# Designing a minibinder for a Hyphomonas ChaN domain protein

The target is the haem-binding uptake Tiki superfamily ChaN domain-containing protein from Hyphomonas.

Target sequence: MICIGRCTAAALASLTLGACTTQPDADRAAAACNAPAGWAGVAAAAEGKVLIIGETHGTNEIPDAFARYVCAVSAQGGKTLVLLEYPATFADAISDASDAADPHAVLVSRMQDHWSSRDGRGSAAMLEMVETLIDLRQSGRDLTIEPMDQMTGWPEADSPEALSAWLVAQPPARVQQMREDGMAAKIRDASEGFDRTIVLVGNIHARKAEIDMLPGVRLMAMLIPDAISLFVTDDGGTVWISARGSSTGVSTQYSSNTTRRPANSMALGPDDMPAYPGDLPAYDGYLSVGAVTASPPPLPPADGAH

Starting binder sequence: MKTVEELYDELKDEVYEELEEYFEDNPDDRNLASLYAIAYKTLPKFLRKNPDVDPDDVEDFVMRLQDIVDEYV

Co-folded model of the target and the binder:
């Protein structure tokens, strides 16, 4: 074991016991995170780049795995940015929570609409993930958390009516492109000055190739060609989504783990890509979480008073 | 006096009705652009019913409409 870069007093080490933060200390801290197997190889390849993790909303297991990856990577030092698919208008709320004595209270009171939504991005597991990331920051990790879900290319309009009339006149692909463009622009702008950027979004946005369901749309990850994108694969179970007119939101999730990757693992490369081009979205690798379970919102619906 | 969530819930119910009607006639259609178009057409009528809506909330409604459609596929 060699204590170099962090211990300039290493030549006098007998005098400065415990003052040195070494690579083995960082490795021990990262190991305590229980990050997905293979995380270190992914992190090394993604250093200096954007890593996009394309998920299925509404599970307990994906936010947890994401936080464990960030825990391990941020333990290695450097400046880490985490970008979340939450409305960018919550930037000040998340920034205030990140330095608050009670981050939970700030997140709940300032982002109430998000945590009571039924779309799976505002789940209890997502709230716990954000709180975990804030705890990592407050414990000394150089970690910044921001929302990145936004649109760009709006016209100047004097009223909601004028804006909605403009919207309906547009090809729907144009309107979707505004969201893909907006998220990609936020990622590029926010990433300046960070050693790594880690993004959690729905898996369609993470595709590096068109999807037949959205012909002609350049998806967010296609607009960041140097990014590394992962498909989050699971062994099935349940998810929380706002299904068609629904009361509970719980739906069956069918396994997406076509090559039977081990739970709690991640990897890059053509050797680890899904076996059948055209059957799966175009990604650079995977994050495998095993069986999944639905995570409902942590707050009741706005009108759920009894 | 309606909150953003109350407004969203009303808009969502209208969108679900339109999508369900569309799927009765088009049960296998998974073209997201077509489904988005159906969802977006509800917005002008909704805004006429709710003249107090803040213009800054329109983007949030559009993004939520997109998310609703994404759940149908």
């Amino acid at each position: 074991m060699i204590c170099i870069g962090r211990c300039t007093a290493a030549a006098l080490a007998s005098l400065t016991l415990g003052a040195c933060t070494t690579q083995p200390d960082a490795d021990r801290a990262a190991a305590a995170c229980n990050a997905p197997a293979g995380w270190a190889g992914v992190a090394a390849a993604a250093e200096g780049k954007v890593l996009i993790i394309g998920e299925t909303h509404g599970t307990n297991e994906i936010p947890d795995a994401f936080a464990r990856y960030v825990c391990a990577v941020s333990a290695q030092g450097g400046k880490t940015l985490v970008l979340l698919e939450y409305p960018a208008t919550f930037a000040d709320a998340i920034s205030d929570a990140s330095d608050a004595a009670d981050p939970h209270a700030v997140l709940v009171s300032r982002m109430q609409d998000h945590w009571s939504s039924r779309d799976g991005r505002g789940s209890a597991a997502m709230l716990e993930m954000v709180e975990t990331l804030i705890d990592l920051r407050q414990s000394g990790r150089d970690l910044t958390i921001e929302p990145m879900d936004q649109m760009t290319g709006w016209p100047e309009a004097d009223s909601p009516e004028a804006l909605s009339a403009w919207l309906v006149a547009q090809p729907p692909a144009r309107v979707q492109q505004m969201r893909e463009d907006g998220m990609a622009a936020k990622i590029r702008d926010a990433s300046e000055g960070f050693d790594r950027t880690i993004v959690l979004v729905g898996n369609i946005h993470a595709r590096k190739a068109e999807i037949d369901m959205l012909p002609g749309v350049r998806l967010m990850a296609m607009l960041i060609p140097d990014a590394i994108s992962l498909f989050v694969t699971d062994d099935g179970g349940t998810v929380w989504i706002s299904a068609r007119g629904s009361s509970t939101g719980v739906s069956t999730q069918y396994s997406s783990n076509t090559t039977r990757r081990p739970a709690n693992s991640m990897a890059l490369g053509p050797d680890d890509m899904p076996a059948y081009p055209g059957d799966l979205p175009a990604y650079d690798g995977y994050l495998s979480v095993g069986a999944v379970t639905a995570s409902p919102p942590p707050l009741p619906p706005a009108d759920g008073a009894h | 006096m309606k909150t953003v969530e109350e407004l969203y819930d009303e808009l969502k119910d209208e969108v679900y009705e339109e999508l369900e009607e569309y799927f009765e006639d088009n049960p296998d259609d998974r073209n997201l652009a077509s489904l988005y178009a159906i969802a977006y057409k509800t917005l002008p009528k909704f805004l006429r019913k709710n003249p107090d809506v803040d213009p800054d909330d329109v983007e949030d409604f559009v993004m939520r409409l997109q998310d609703i459609v994404d759940e149908y596929v």

All structures and effects on binding here are computational predictions, not measurements.

## The binder's second and third helices

Does changing the binder's Met63 to Lys increase predicted binding, decrease it or leave it unchanged? It increases it, and Lys63 is carried forward in the running best. Methionine in helix 3 rests against target Asp149, Gln150, Met151 and Arg179. Lysine keeps most of that packing and adds a salt bridge to Asp149 and a hydrogen bond to its backbone. A long chain with a positive tip seems to suit this acidic spot.

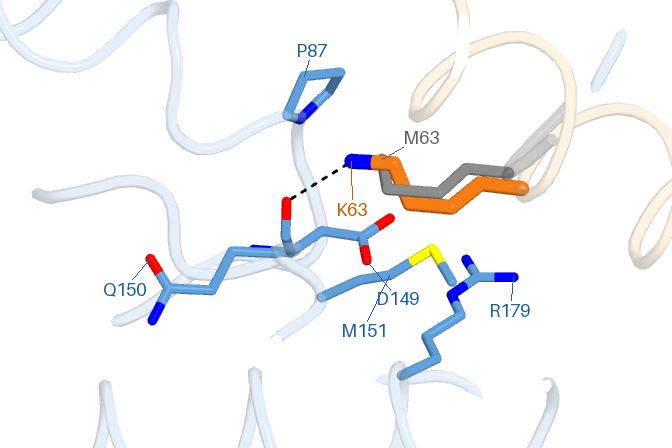
Met63 to Lys beside target Asp149, Met151 and Arg179, with the old side chain gray, the new one orange and target residues blue. Only one of the repeated predictions is pictured each time, with dashes for its possible hydrogen bonds; the text counts only contacts that most of the models share.

Is predicted binding preserved with Leu32 to Phe? No, it falls sharply. Leucine in helix 2 packs against target Met213 and Leu214 and makes a backbone hydrogen bond with Met213. Phenylalanine keeps only the Met213 packing, so its rigid ring may fit this greasy patch poorly.

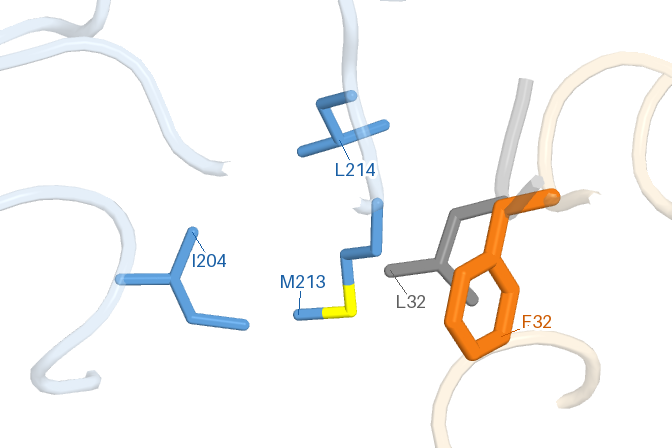
Leu32 to Phe near target Met213 and Leu214.

Does Leu43 to Lys leave modelled binding unchanged? No, it drops steeply. Leucine in helix 2 lies against target Ser164, while the lysine design has no reliable docked position. A charge may be costly so near target Leu163 and Leu167.

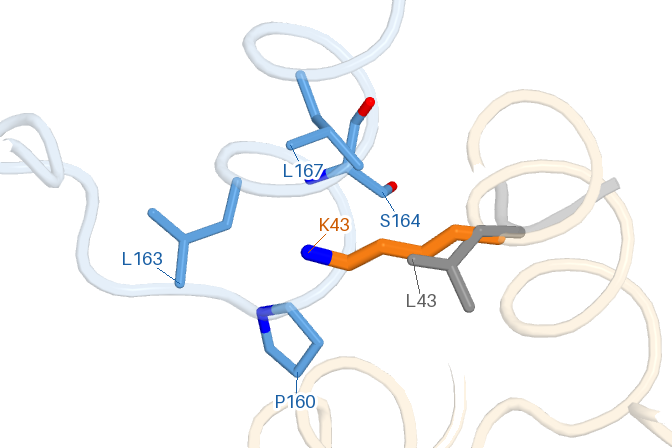
Leu43 to Lys, overlaid on the earlier pose, near target Leu163, Ser164 and Leu167.

## The N-terminus and the helical face

Is Thr3 to Val, together with Ala37 to Glu, bad news for predicted binding? Yes, it is weaker than in the running best. Near the binder's N-terminus, valine still touches target Ala302 but loses threonine's hydrogen bond to that backbone and its contact with Asp303. In helix 2, glutamate meets target Pro172 as alanine does. Either the missing hydroxyl or the charge beside a nonpolar ring could be responsible.

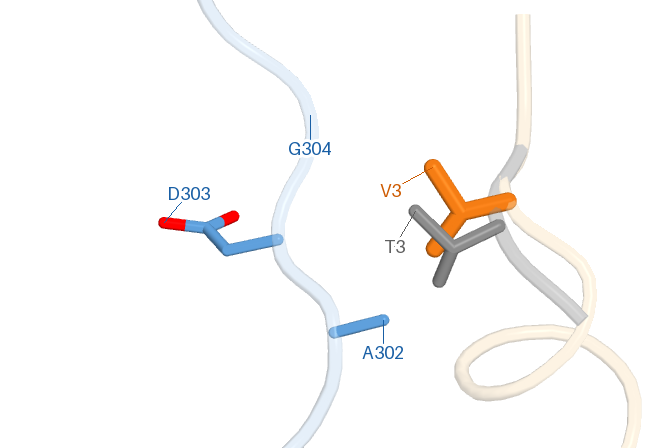
Thr3 to Val near target Ala302 and Asp303.

After Thr3 to Phe and Glu59 to Trp, is the binder expected to attach better? No, far less well. No dependable complex emerges, so only the old contacts offer clues. Thr3 bonds to the target's Ala302 backbone, and Glu59 in helix 3 hydrogen-bonds to target Trp154 and the Met151 backbone. The bulky rings probably cannot replace these bonds.

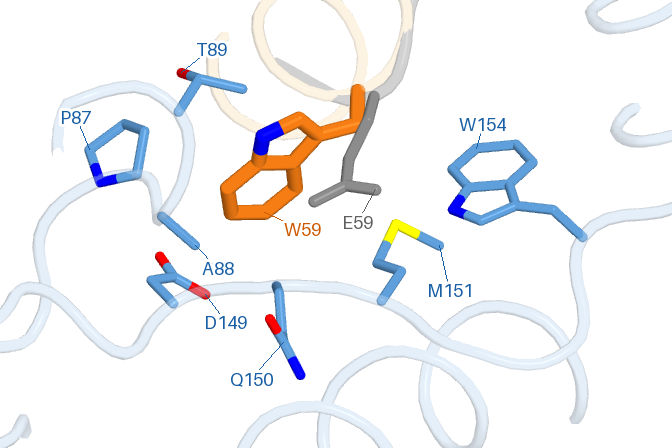
Glu59 to Trp near target Gln150, Met151 and Trp154.

## Around target Asp149 and Arg179

Do Asp60 to His and Lys63 to Phe raise predicted binding, lower it or leave it alone? They lower it greatly, and the binder's placement becomes uncertain. Asp60 only grazes target Pro87, whereas Lys63 pairs with target Asp149. Losing that charge pair is a plausible cause, though the histidine may contribute.

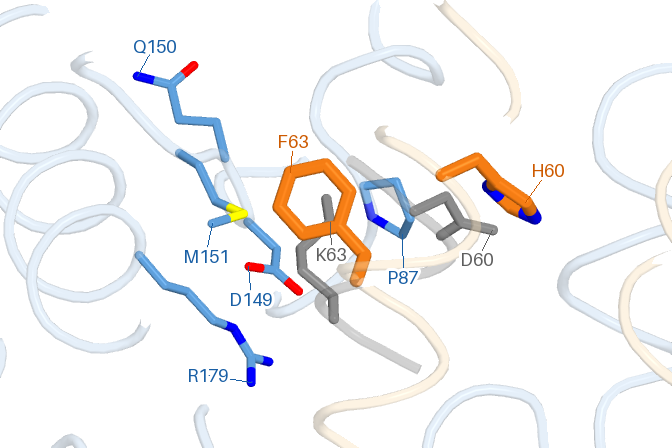
Lys63 to Phe and Asp60 to His near target Pro87, Asp149 and Arg179.

Does modelled binding survive Asp60 to Asn with Gln66 to Ile? No, it is much reduced, with no trustworthy pose. Asp60 has little contact to lose, but Gln66 in helix 3 hydrogen-bonds to target Arg179, which an isoleucine side chain cannot do. The pairing prevents a firm attribution.

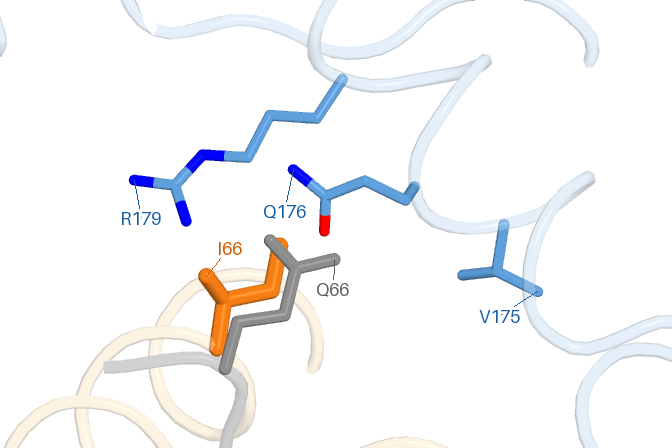
Gln66 to Ile, overlaid on the earlier pose, near target Val175, Gln176 and Arg179.

Do Tyr40 to Phe and Asp67 to Asn leave predicted binding as it is? No, it falls a long way, and the binder finds no convincing position. Tyr40 in helix 2 packs against target Leu167 and Val175, as phenylalanine in principle could. Asp67 in helix 3 forms salt bridges with target Arg121 and Arg179, making its lost charge the likelier explanation.

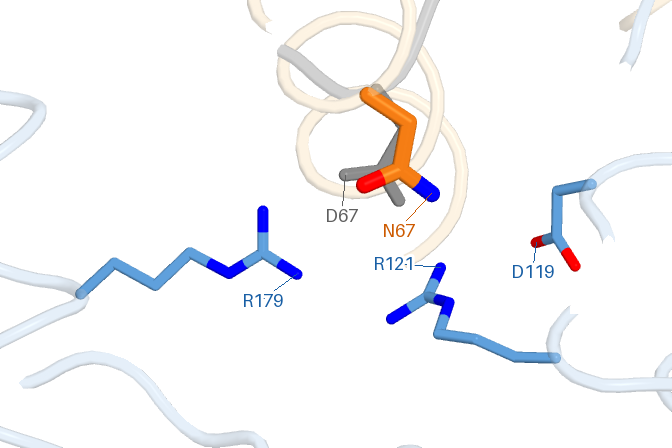
Asp67 to Asn, overlaid on the earlier pose, near target Arg121 and Arg179.

## The target's helical patch and its arginines

Is Asp9 to Asn, with Pro44 to His, bad news for predicted binding? No, it is very good news, and both substitutions join the running best. In helix 1, Asn9 gives up a salt bridge to target Arg118. In helix 2, histidine keeps proline's contacts with target Ser164 and Val168, reaches Glu161 and Ala165, and hydrogen-bonds to Ser164. Replacing proline may also steady the helix. His44 looks the likelier source of the gain, though it is not tested alone.

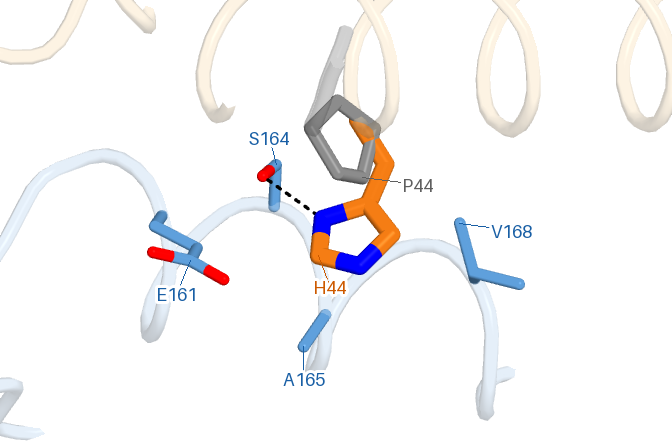
Pro44 to His near target Glu161, Ser164, Ala165 and Val168.

With Glu5 to Gln and Glu59 to Val, is the binder predicted to hold on better? No, much less well. Gln5 in helix 1 keeps target Ala302 but loses Ser117. Val59 still touches target Trp154 but makes neither of glutamate's hydrogen bonds, and nearby Lys63 loses its salt bridge to target Asp149. Glu59 may help hold this polar cluster together.

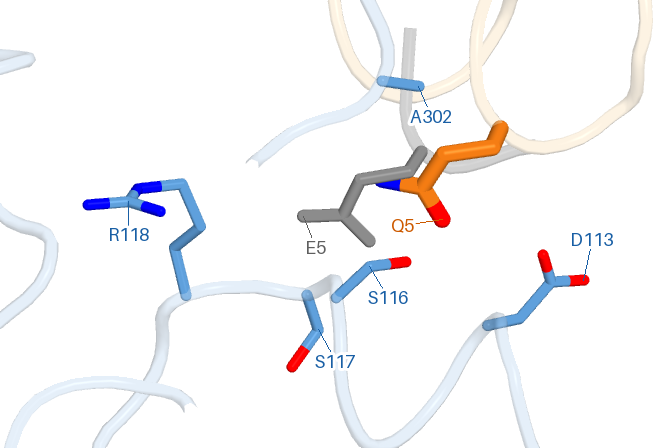
Glu5 to Gln near target Ser117 and Ala302.

Does computed binding go up, go down or stay level after Val58 to Ala and Asp67 to Gln? It goes far down. In helix 3, the shorter Ala58 keeps target Pro160 but loses Leu163. Gln67 hydrogen-bonds to target Asp149 but forfeits both arginine salt bridges. The binder shifts, and its Tyr16 loses hold of target Ser242 and Arg244. As with asparagine, a neutral amide seems a poor replacement for Asp67, though Ala58 may share the blame.

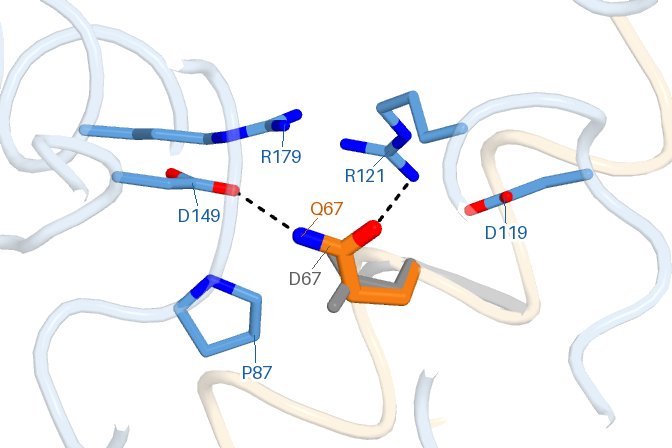
Asp67 to Gln, with the old binder overlaid on the new pose, near target Arg121, Asp149 and Arg179.

## Target Ser242 and the Gln176 region

Is predicted binding preserved with Tyr16 to Phe and Leu43 to Phe? Yes, essentially, and the running best stays as it is. Phe16 in helix 1 keeps target Arg244 but loses tyrosine's hydrogen bond to the Ser242 backbone. Phe43 packs against target Ser164 and Leu167, which leucine now only brushes. The effects may cancel, or both may be small.

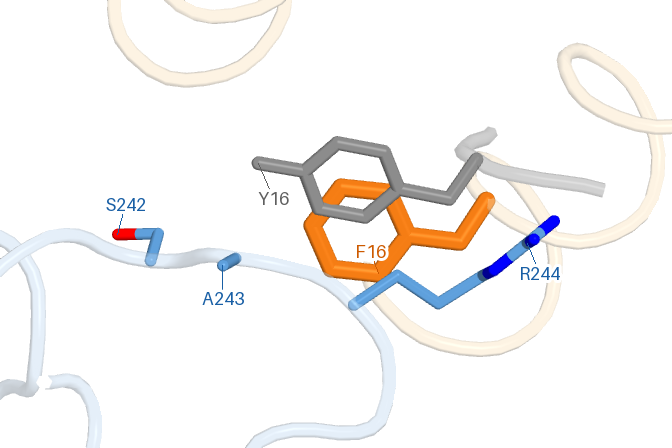
Tyr16 to Phe near target Ser242, Ala243 and Arg244.

Do Tyr40 to Glu and Gln66 to Trp leave modelled binding unchanged? No, it declines sharply. Glu40 trades tyrosine's contacts with target Pro172 and Val175 for Leu167, putting a charge on a nonpolar surface. Trp66 lies against target Val175, Gln176 and Arg179 but lacks glutamine's hydrogen bond to Arg179. Either change could outweigh the added packing.

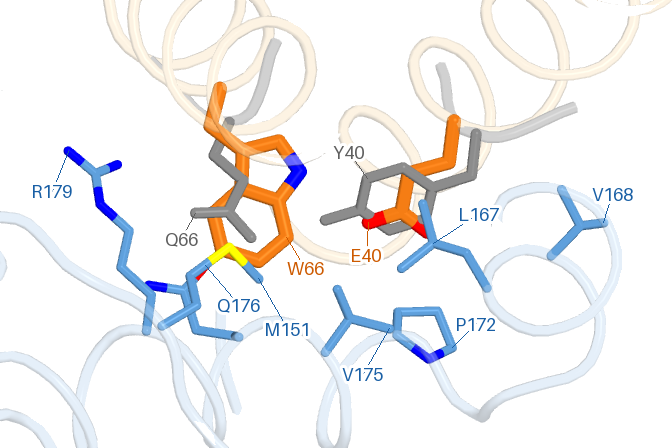
Gln66 to Trp and Tyr40 to Glu near target Leu167, Val175, Gln176 and Arg179.

Are Lys12 to Glu and Tyr36 to Gln bad news for predicted binding? No, it improves, and both are kept. In helix 1, lysine hardly reaches target Ser242, whereas glutamate hydrogen-bonds to it and forms a salt bridge with target Arg118. Binder Asn9 and Asp13 now engage that arginine too. In helix 2, Gln36 loses target Leu214, keeps Pro172 and gains a hydrogen bond to Gln176. Both sites plausibly benefit from better-matched polar partners.

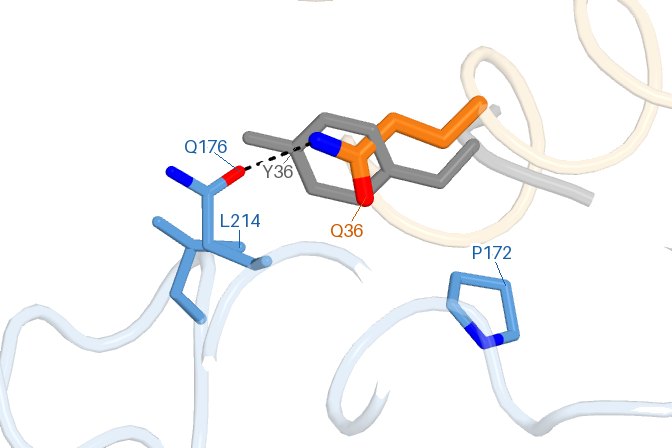
Tyr36 to Gln near target Pro172, Gln176 and Leu214.

## The whole interface

The best design carries Asp9 to Asn, Lys12 to Glu, Tyr36 to Gln, Pro44 to His and Met63 to Lys, and is predicted to bind far better than the starting binder.

Final binder sequence: MKTVEELYNELEDEVYEELEEYFEDNPDDRNLASLQAIAYKTLHKFLRKNPDVDPDDVEDFVKRLQDIVDEYV

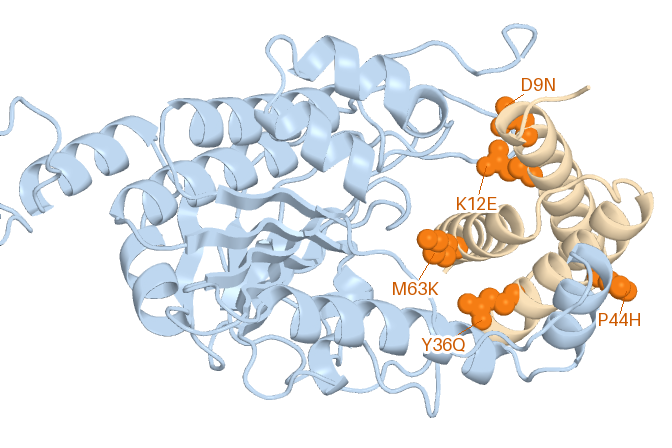
The final complex, with the target pale blue, the binder pale orange and side chains that differ from the start as orange spheres.

The predictions favor a polar core on binder helix 3: Glu59 bonding to target Met151 and Trp154, Lys63 beside Asp149, Gln66 bonding to Arg179, and acidic Asp67 between Arg121 and Arg179. On helix 1, they favor acidic groups facing target Arg118.

On helix 2, they favor Leu32 against target Met213 and Leu214, Tyr40 over Leu167 and Val175, and a nonpolar residue at 43, with Gln36 and His44 supplying hydrogen bonds to target Gln176 and Ser164.

The predictions argue against phenylalanine at binder position 32, lysine at 43, neutralizing Asp67, and hydrophobic replacements at 59, 63 or 66. Only the substitutions at 32 and 43 just named and Met63 to Lys are tested singly, so the remaining preferences are inferred from paired changes and their contacts.